The target was a NUDIX hydrolase from Streptomyces.

Target sequence: MPQDTAYIAPASRRVGGLALITDEANRVLLVRPTYNMKDDGTREDRFYQLPGGSAQRGETDWDACQREVWEETGLSITPGALLVKDYMPVTPTAAEGYNFVYDCGKLTARQIAEIRLPEAAPGEQPELDAFILLAPEDLAHHTEPYQQRRIEAAMAARIARITANLYAGTPIRSAA

Starting minibinder sequence: MELGFEEIDDGEIIIMYLVPSPGYVPYPPVDNKNIVIYLNRPPGMDEEEYEEFLEERFEEFIEERRRRREEE

Here is the predicted structure of the unmutated complex.
């Protein structure tokens, strides 16, 4: 029985469902969003991230993972084991919440050839402008550090058959 | 259309494609350091415009990657 207001009127939390998808060479499928460009016209590093996105009302993180992968890549996947739970604190640009990374298996060459990024509405930029198959040793060059840690933890969790518990990509120590 | 191939210091191969492609989308061999980037194809460009677009995006990717490697 809950004893405080958090049960009835909980603090808001964004919930994300993300997919670890690899190919036969153990390269990771990542997507590149267009919204990371600065307004002043200066270029920033164009970072890649796991496909996926926020759960809608009434959706689990598993549902969001499956739906967002379809929307972002056209792949019909069935999320398997939960590999990562990653708590993300609030930042100036993102709400506090959790991202859950699911094992979504390995792609065949045919599936890779059929990947389609979403089209933009007329007169708009597409939400994603690229995807990449990236070997783990190259993650540092093309991902945000916390995302790199999350992806690496997911890959290790797949091998070890565990679920990793993270704080912004860093393992939480469960001593308490 | 495949823009290019650049082998850098350690045998790395970088390949960039526009998608959707009007034909077969290549999948490089699984056994090496290939980095394959698939760009979302902008609408309304002729073939010359797409070639220039791809060349520019390739140069940008290479420059970004070199910068990031130097930060290590």
């Amino acid at each position: 029985m809950p004893q405080d207001t958090a049960y009835i009127a909980p603090a808001s939390r964004r919930v994300g469902g993300l997919a670890l998808i690899t190919d036969e060479a153990n390269r990771v499928l990542l997507v590149r969003p267009t919204y990371n460009m600065k307004d002043d016209g200066t270029r920033e590093d164009r970072f890649y991230q796991l496909p996926g996105g926020s759960a809608q009302r009434g959706e689990t993180d598993w549902d969001a993972c499956q739906r967002e992968v379809w929307e972002e890549t056209g792949l019909s996947i069935t999320p398997g084991a939960l590999l990562v739970k990653d708590y993300m604190p609030v930042t100036p640009t993102a709400a506090e919440g959790y991202n859950f990374v699911y094992d979504c298996g390995k792609l065949t060459a045919r599936q890779i050839a059929e990947i389609r990024l979403p089209e933009a509405a007329p007169g708009e930029q597409p939400e994603l402008d690229a995807f990449i198959l990236l070997a783990p040793e190259d993650l540092a060059h093309h991902t945000e550090p916390y995302q790199q840690r999350r992806i690496e933890a997911a890959m290790a969790a797949r091998i070890a058959r565990i679920t990793a518990n993270l704080y912004a990509g860093t393992p939480i120590r469960s001593a308490a | 259309m495949e823009l290019g191939f650049e082998e850098i210091d350690d045998g790395e191969i970088i390949i960039m494609y526009l998608v959707p492609s009007p034909g077969y989308v290549p999948y490089p061999p699984v056994d090496n350091k290939n980095i394959v980037i698939y760009l979302n194809r902008p609408p309304g460009m002729d073939e010359e415009e797409y070639e220039e677009f791809l060349e520019e995006r390739f140069e940008e990717f290479i420059e970004e990657r070199r910068r990031r490697r130097e930060e290590e």

All structures described here, and all gains, losses and ties in binding, were computed rather than measured.

The first trial changed the binder's valine 25 to proline and valine 30 to isoleucine, and predicted binding was sharply reduced. Both positions lay in a loop, where Val25 had rested on the target's Ala113 and Val30 had grazed its Ala25 and Arg27. The mutant could not be placed reliably on the target, so contacts offered no explanation. The starting design was kept.

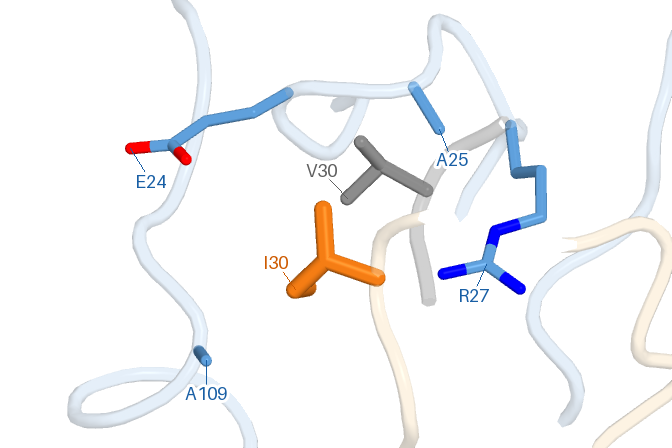
Valine 30 to isoleucine near target Glu24, Ala25 and Arg27, with the old side chain gray, the new one orange and target residues blue. These views use one predicted model apiece and draw its polar contacts as dashes; the text counts only contacts that most of the models share.

Trial 2 combined valine 30 to isoleucine, tyrosine 38 to phenylalanine and glutamate 60 to serine, and was predicted to bind far worse. The binder's Tyr38, on its third strand, had made a backbone hydrogen bond with target Phe131 and packed against Phe131 and Leu133. Glu60, in the binder's helix, had no lasting contact. Phenylalanine removes only a hydroxyl, but with the mutant's position uncertain, no single mutation could be blamed.

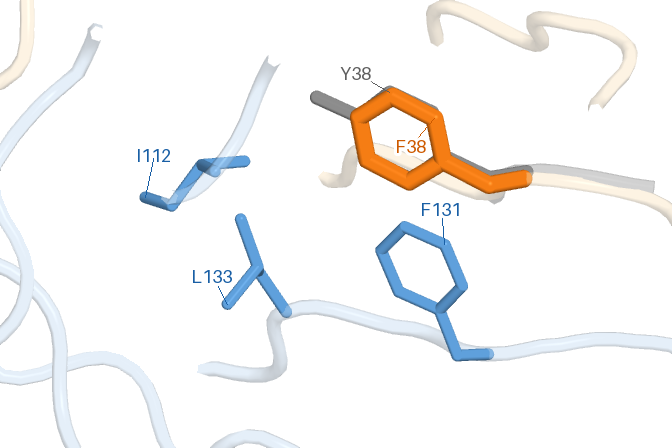
Tyrosine 38 to phenylalanine, with target Ile112, Phe131 and Leu133.

In trial 3, asparagine 40 to arginine, glutamate 60 to aspartate and arginine 68 to lysine were together predicted to be very harmful. The binder's Asn40 had paired its backbone with target Asp129 and hydrogen-bonded to the backbones of Pro118 and Leu128. Its Arg68 had formed a salt bridge with target Asp45 and a hydrogen bond to the Ala140 backbone. No dependable complex emerged. Lysine keeps the charge but lacks arginine's broad hydrogen-bonding head, which may have contributed.

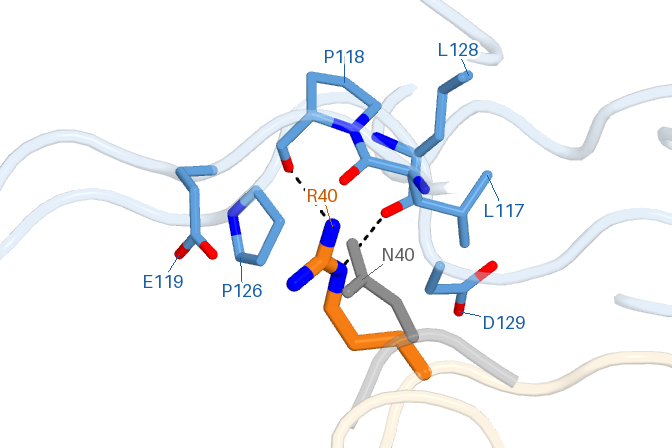
Asparagine 40 to arginine, with target Leu117, Pro118, Leu128 and Asp129.

Trial 4 changed glutamate 64 to glutamine and arginine 65 to tryptophan in the helix, giving a poorer predicted binder. Where Glu64 had leaned on target Arg46, glutamine touched Asp45 and hydrogen-bonded to the Arg46 backbone. The binder's Arg65 had made a salt bridge with target Asp138 and hydrogen bonds to His141 and His142, whereas tryptophan merely lay against His141. The backbone pairing of binder Val36 with target Leu133 also vanished. An uncharged ring was probably a weak substitute for that polar network.

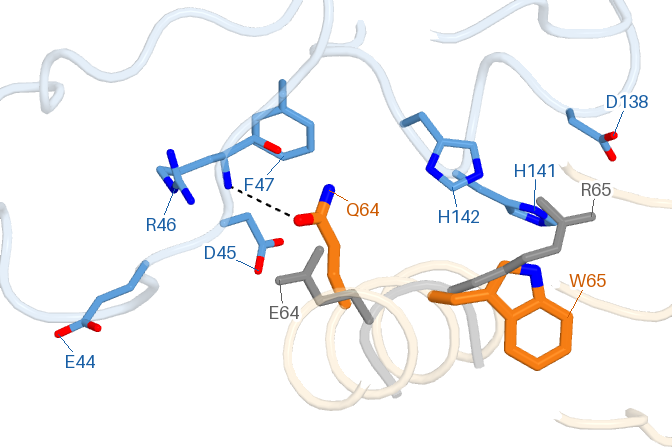
Glutamate 64 to glutamine and arginine 65 to tryptophan, with target Asp45, Arg46, Asp138, His141 and His142.

Predicted binding fell steeply in trial 5, with isoleucine 15 to arginine and proline 29 to isoleucine. The binder's Ile15, on its second strand, had no persistent target contact, and its Pro29 only brushed target Arg27. The mutant had no convincing bound position. Such sparse contacts did not explain the loss, although either mutation might have disturbed the binder's own shape.

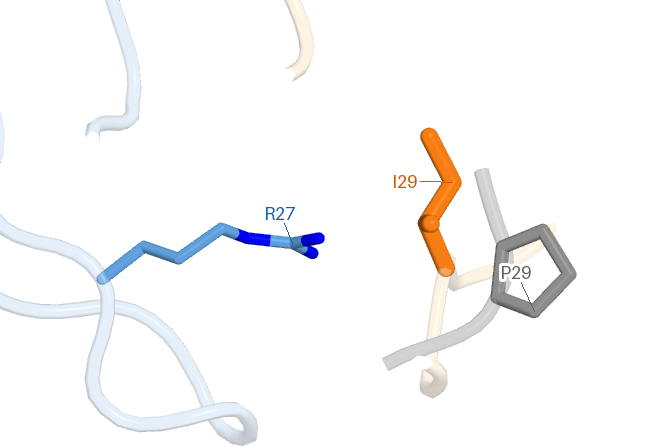
Proline 29 to isoleucine, with target Arg27.

Trial 6 introduced tyrosine 27 to glutamate, asparagine 34 to isoleucine and arginine 69 to lysine, and predicted binding was improved. The binder's Glu27 packed on target Ala109 and Ile112 as the tyrosine had, and Lys69 stayed against target His141. Ile34 lacked the backbone hydrogen bond that asparagine had made to target Arg27. Elsewhere, binder Glu12 no longer sat near target Asp138. Relief of that repulsion may have helped, though the mutated residues' own contacts showed no clear cause. This became the best design so far, carrying all three mutations forward.

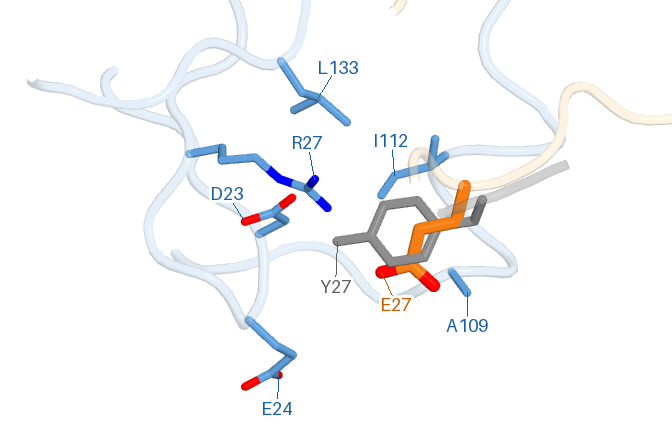
Tyrosine 27 to glutamate, with target Arg27, Ala109 and Ile112.

Phenylalanine 61 to valine and glutamate 64 to arginine, in trial 7, were expected to hurt. The binder's Phe61 had packed on target His142, but the shorter valine made no lasting contact. Arg64 lay against target Asp45, removing a close pairing of negative charges, yet binder Arg65 lost its salt bridge to target Asp138. The large ring may have been needed to seat the helix. The trial 6 design was retained.

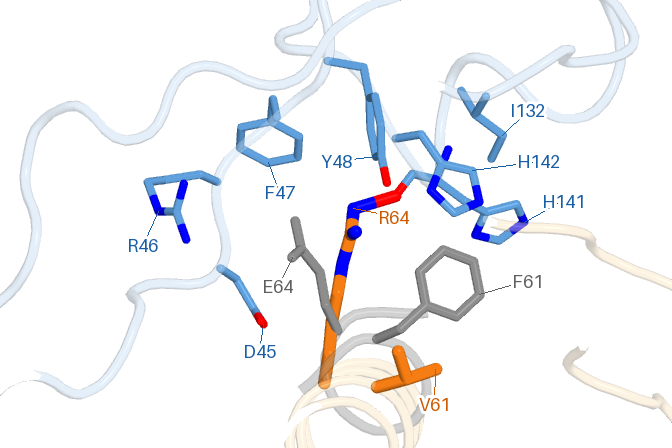
Phenylalanine 61 to valine and glutamate 64 to arginine, with target Asp45, Arg46 and His142.

Trial 8 brought proline 20 to alanine, glutamate 60 to phenylalanine and arginine 67 to lysine, and was a much poorer predicted binder. In the best design so far, Pro20 touched target Arg116, while Glu60 and Arg67 formed salt bridges with target Arg46 and Asp45, respectively. Phenylalanine cannot make such a bridge, but the mutant's placement was too uncertain to show what had mattered.

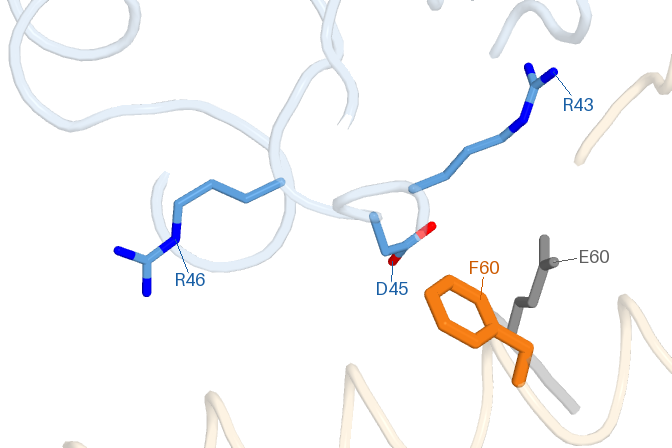
Glutamate 60 to phenylalanine, with target Arg43, Asp45 and Arg46.

With tyrosine 24 to arginine, valine 30 to isoleucine and arginine 57 to glutamate, trial 9 was predicted to bind better. The binder's Arg57 had sat near the like-charged target Arg46, whereas Glu57 formed a salt bridge with target Arg32. Ile30 extended the loop's packing from target Ala25 to Glu24 as well, while binder Arg24 only skimmed target Ala113, on which the tyrosine had rested. Turning repulsion into attraction was a plausible source of the gain, though it was not tested alone. All three mutations entered the best design so far, including the Ile30 seen in trials 1 and 2.

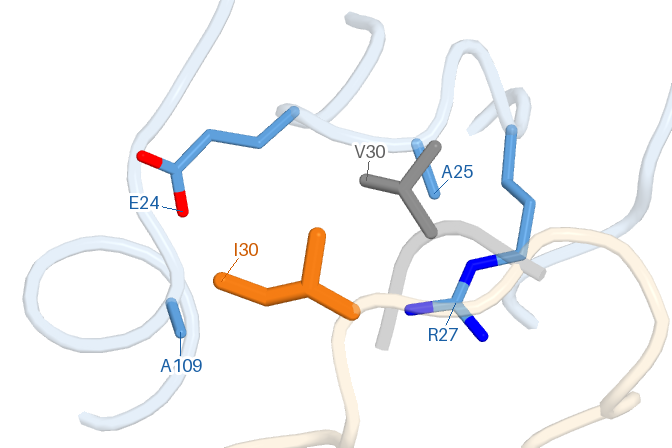
Valine 30 to isoleucine near target Glu24 and Ala25, with the old binder laid onto the new pose.

Trial 10 made arginine 24 to lysine, tyrosine 38 to arginine and glutamate 72 to glutamine, and predicted binding was greatly reduced. The binder's Arg24 had hardly touched the target, its terminal Glu72 had hydrogen-bonded to target His141, and its Tyr38 had packed on target Ile112 and Phe131. No trustworthy complex was obtained. A charge would be expected to suit that hydrophobic patch poorly, although this would not explain trial 2, which had phenylalanine there.

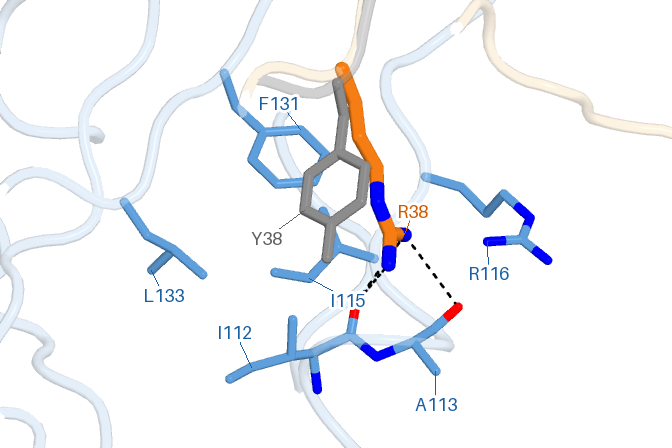
Tyrosine 38 to arginine, with target Ile112, Phe131 and Leu133.

In trial 11, valine 25 to proline and leucine 39 to valine were predicted to be helpful. The binder's Pro25 kept valine's contact with target Ala113 but not with Ile115. Val39, like the leucine, only grazed target Arg32, Asp129 and Ala130, and binder Phe61 gained packing on target Tyr48. Proline restricts a loop and valine favors a strand, so the benefit may have come from backbone shape. Both joined the best design so far. Pro25 and Ile30, predicted to be very harmful together in trial 1, now coexisted, suggesting that their effect depended on the surrounding sequence.

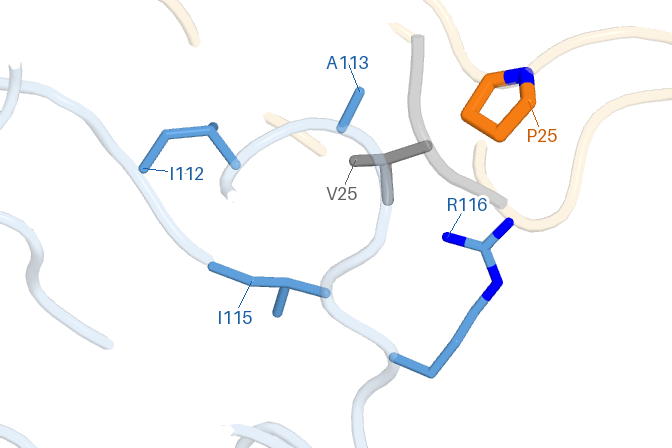
Valine 25 to proline, with target Ala113 and Ile115.

Trial 12 changed proline 28 to glutamate, glutamate 71 to phenylalanine and glutamate 72 to methionine, and was predicted to bind much worse. The binder's Pro28 had nestled against target Ala109, Ile112 and Leu133. Glutamate held none of these, and binder Ile30 lost its packing too. Phe71 removed a negative charge near target Asp45, while Met72 exchanged a hydrogen bond to target His141 for packing on Ala140 and His141. The loop had probably lost a hydrophobic anchor, and the trial 11 design stayed in place.

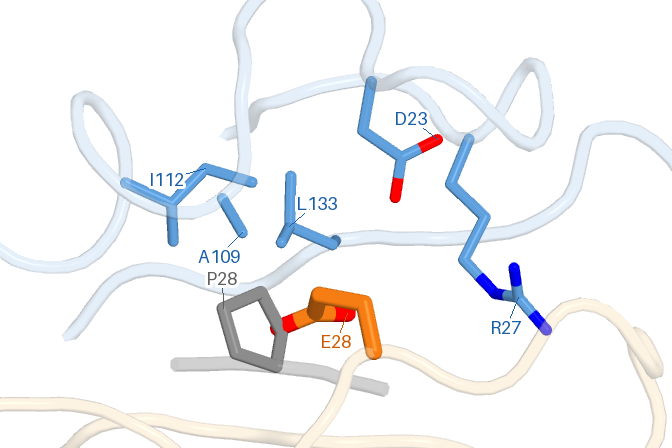
Proline 28 to glutamate, with target Ala109, Ile112 and Leu133.

Asparagine 40 to histidine, glutamate 60 to phenylalanine and phenylalanine 61 to methionine were expected to hurt badly in trial 13. The binder's His40 kept its backbone pairing with target Asp129 but lost contact with Leu117. Phe60 found new packing on target Arg43 and Arg46, but Met61 kept none of Phe61's contacts with target Tyr48, Ile132 and His142. Binder Arg68 also lost its hydrogen bonds to the target backbone. As in trial 7, removing the ring at position 61 may have loosened the helix.

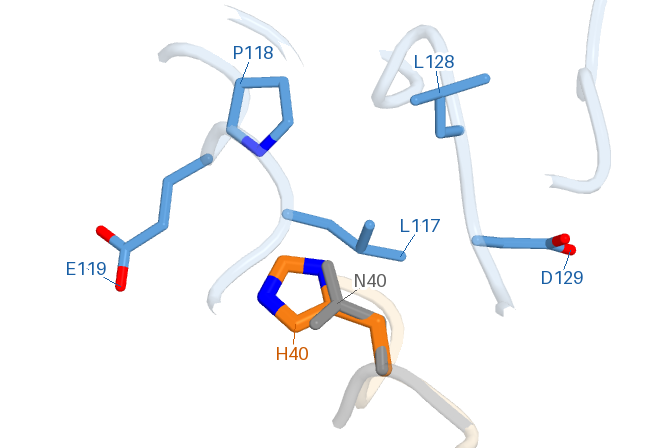
Asparagine 40 to histidine, with target Leu117 and Asp129.

Trial 14, phenylalanine 5 to threonine with asparagine 40 to glutamine, left predicted binding essentially unchanged. Position 5, on the binder's first strand, made no regular target contact with either residue. Gln40 preserved both the packing on target Leu117 and Asp129 and the backbone pairing with Asp129, which likely explained the tie. Neither mutation was adopted.

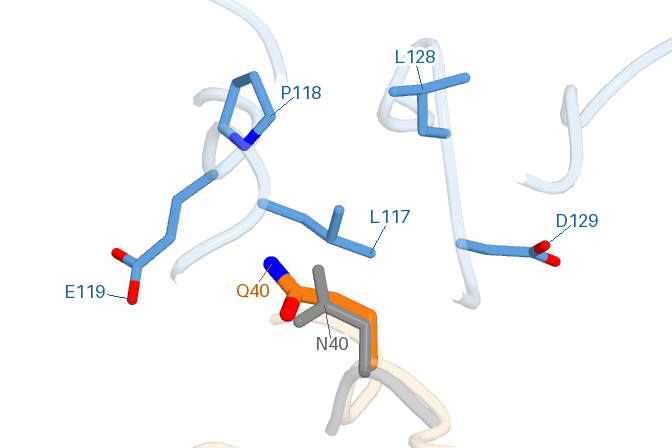
Asparagine 40 to glutamine, with target Leu117 and Asp129.

In trial 15, isoleucine 30 to methionine, asparagine 40 to methionine and lysine 69 to arginine were predicted to be harmless, but offered no clear gain and were not kept. The binder's Met30 reached target Asp23 and Ala109 in addition to Glu24 and Ala25, and Arg69 lay on target His141 as lysine had. Met40 matched asparagine's contacts, suggesting that an amide side chain was not essential there.

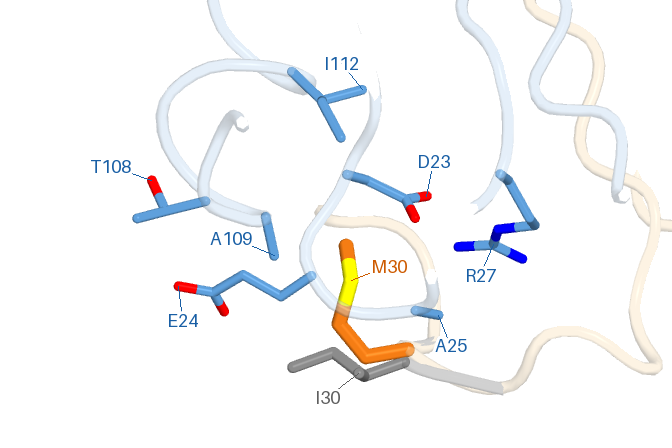
Isoleucine 30 to methionine, with target Asp23, Glu24, Ala25 and Ala109.

Trial 16 tried proline 25 to glycine, proline 28 to alanine and asparagine 40 to leucine, and predicted binding dropped heavily. The binder's prolines had packed on the target helix bearing Ala109, Ile112 and Ala113, and its Asn40 on target Leu117. The mutant could not be positioned with confidence. Replacing both prolines would be expected to slacken the loop and shrink its packing surface, though Leu40 may also have contributed.

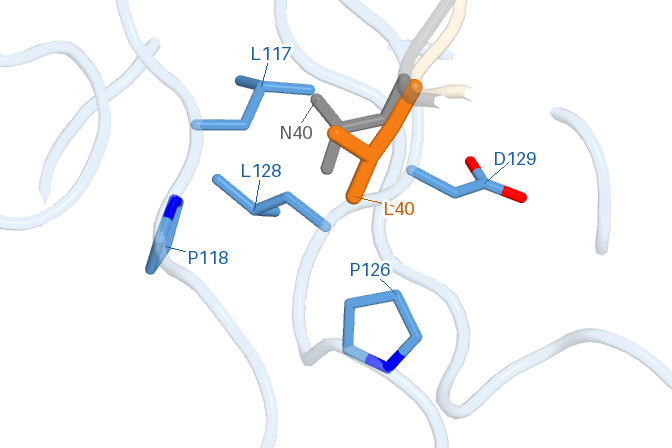
Asparagine 40 to leucine, with target Leu117 and Asp129.

Asparagine 32 to tyrosine, valine 36 to leucine and glutamate 60 to glutamine made trial 17 a far poorer predicted binder. The binder's Tyr32 lost asparagine's contact with target Ala25. Leu36 still paired its backbone with target Leu133 but no longer packed against it. Gln60 gained a hydrogen bond to target Arg46, yet binder Pro25 and Glu27 lost contacts with the target helix. The bulkier residues at 32 and 36 may have displaced the loop.

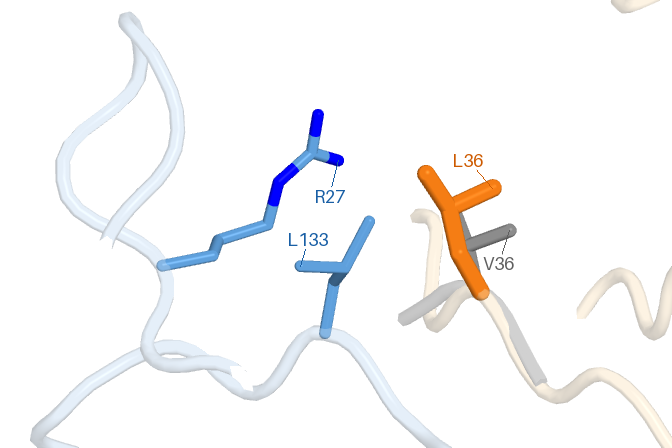
Valine 36 to leucine, with target Arg27 and Leu133.

The best design overall came from trial 11 and carried the mutations of trials 6, 9 and 11. It had a confidently modelled interface and was predicted to bind far better than the starting design.

Final sequence: MELGFEEIDDGEIIIMYLVPSPGRPPEPPIDNKIIVIYVNRPPGMDEEEYEEFLEEEFEEFIEERRRRKEEE

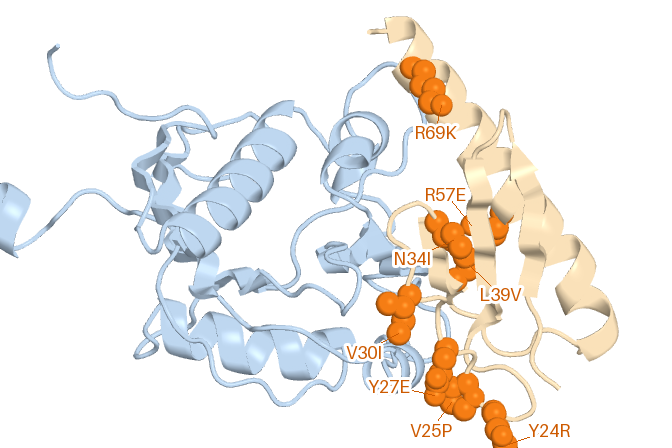
The whole final complex, with the target pale blue, the binder pale orange and side chains that differ from the start as orange spheres.

The predictions favored a binder strand whose Val36, Tyr38 and Asn40 paired backbones with target Leu133, Phe131 and Asp129, with hydrophobic Ile35 and Ile37 covering target Ile132. Position 40 also accepted glutamine or methionine, whereas designs with arginine, histidine or leucine there fared badly. In the binder's loop, they favored prolines at 25 and 28 against the target helix, and isoleucine or methionine at 30 over target Glu24 and Ala25. In its helix, they favored an aromatic Phe61 against target Tyr48, Ile132 and His142, along with complementary charges: Glu57 for target Arg32, Arg65 for Asp138 and Arg67 for Asp45. Binder Arg68 added hydrogen bonds to the target backbone.

Because mutations always came in groups, these preferences remained inferences. The changes to avoid appeared to be charges at binder positions 28 and 38, loss of the ring at 61 or the arginine at 65, and new contacts gained at the expense of the loop's packing or the strand's pairing.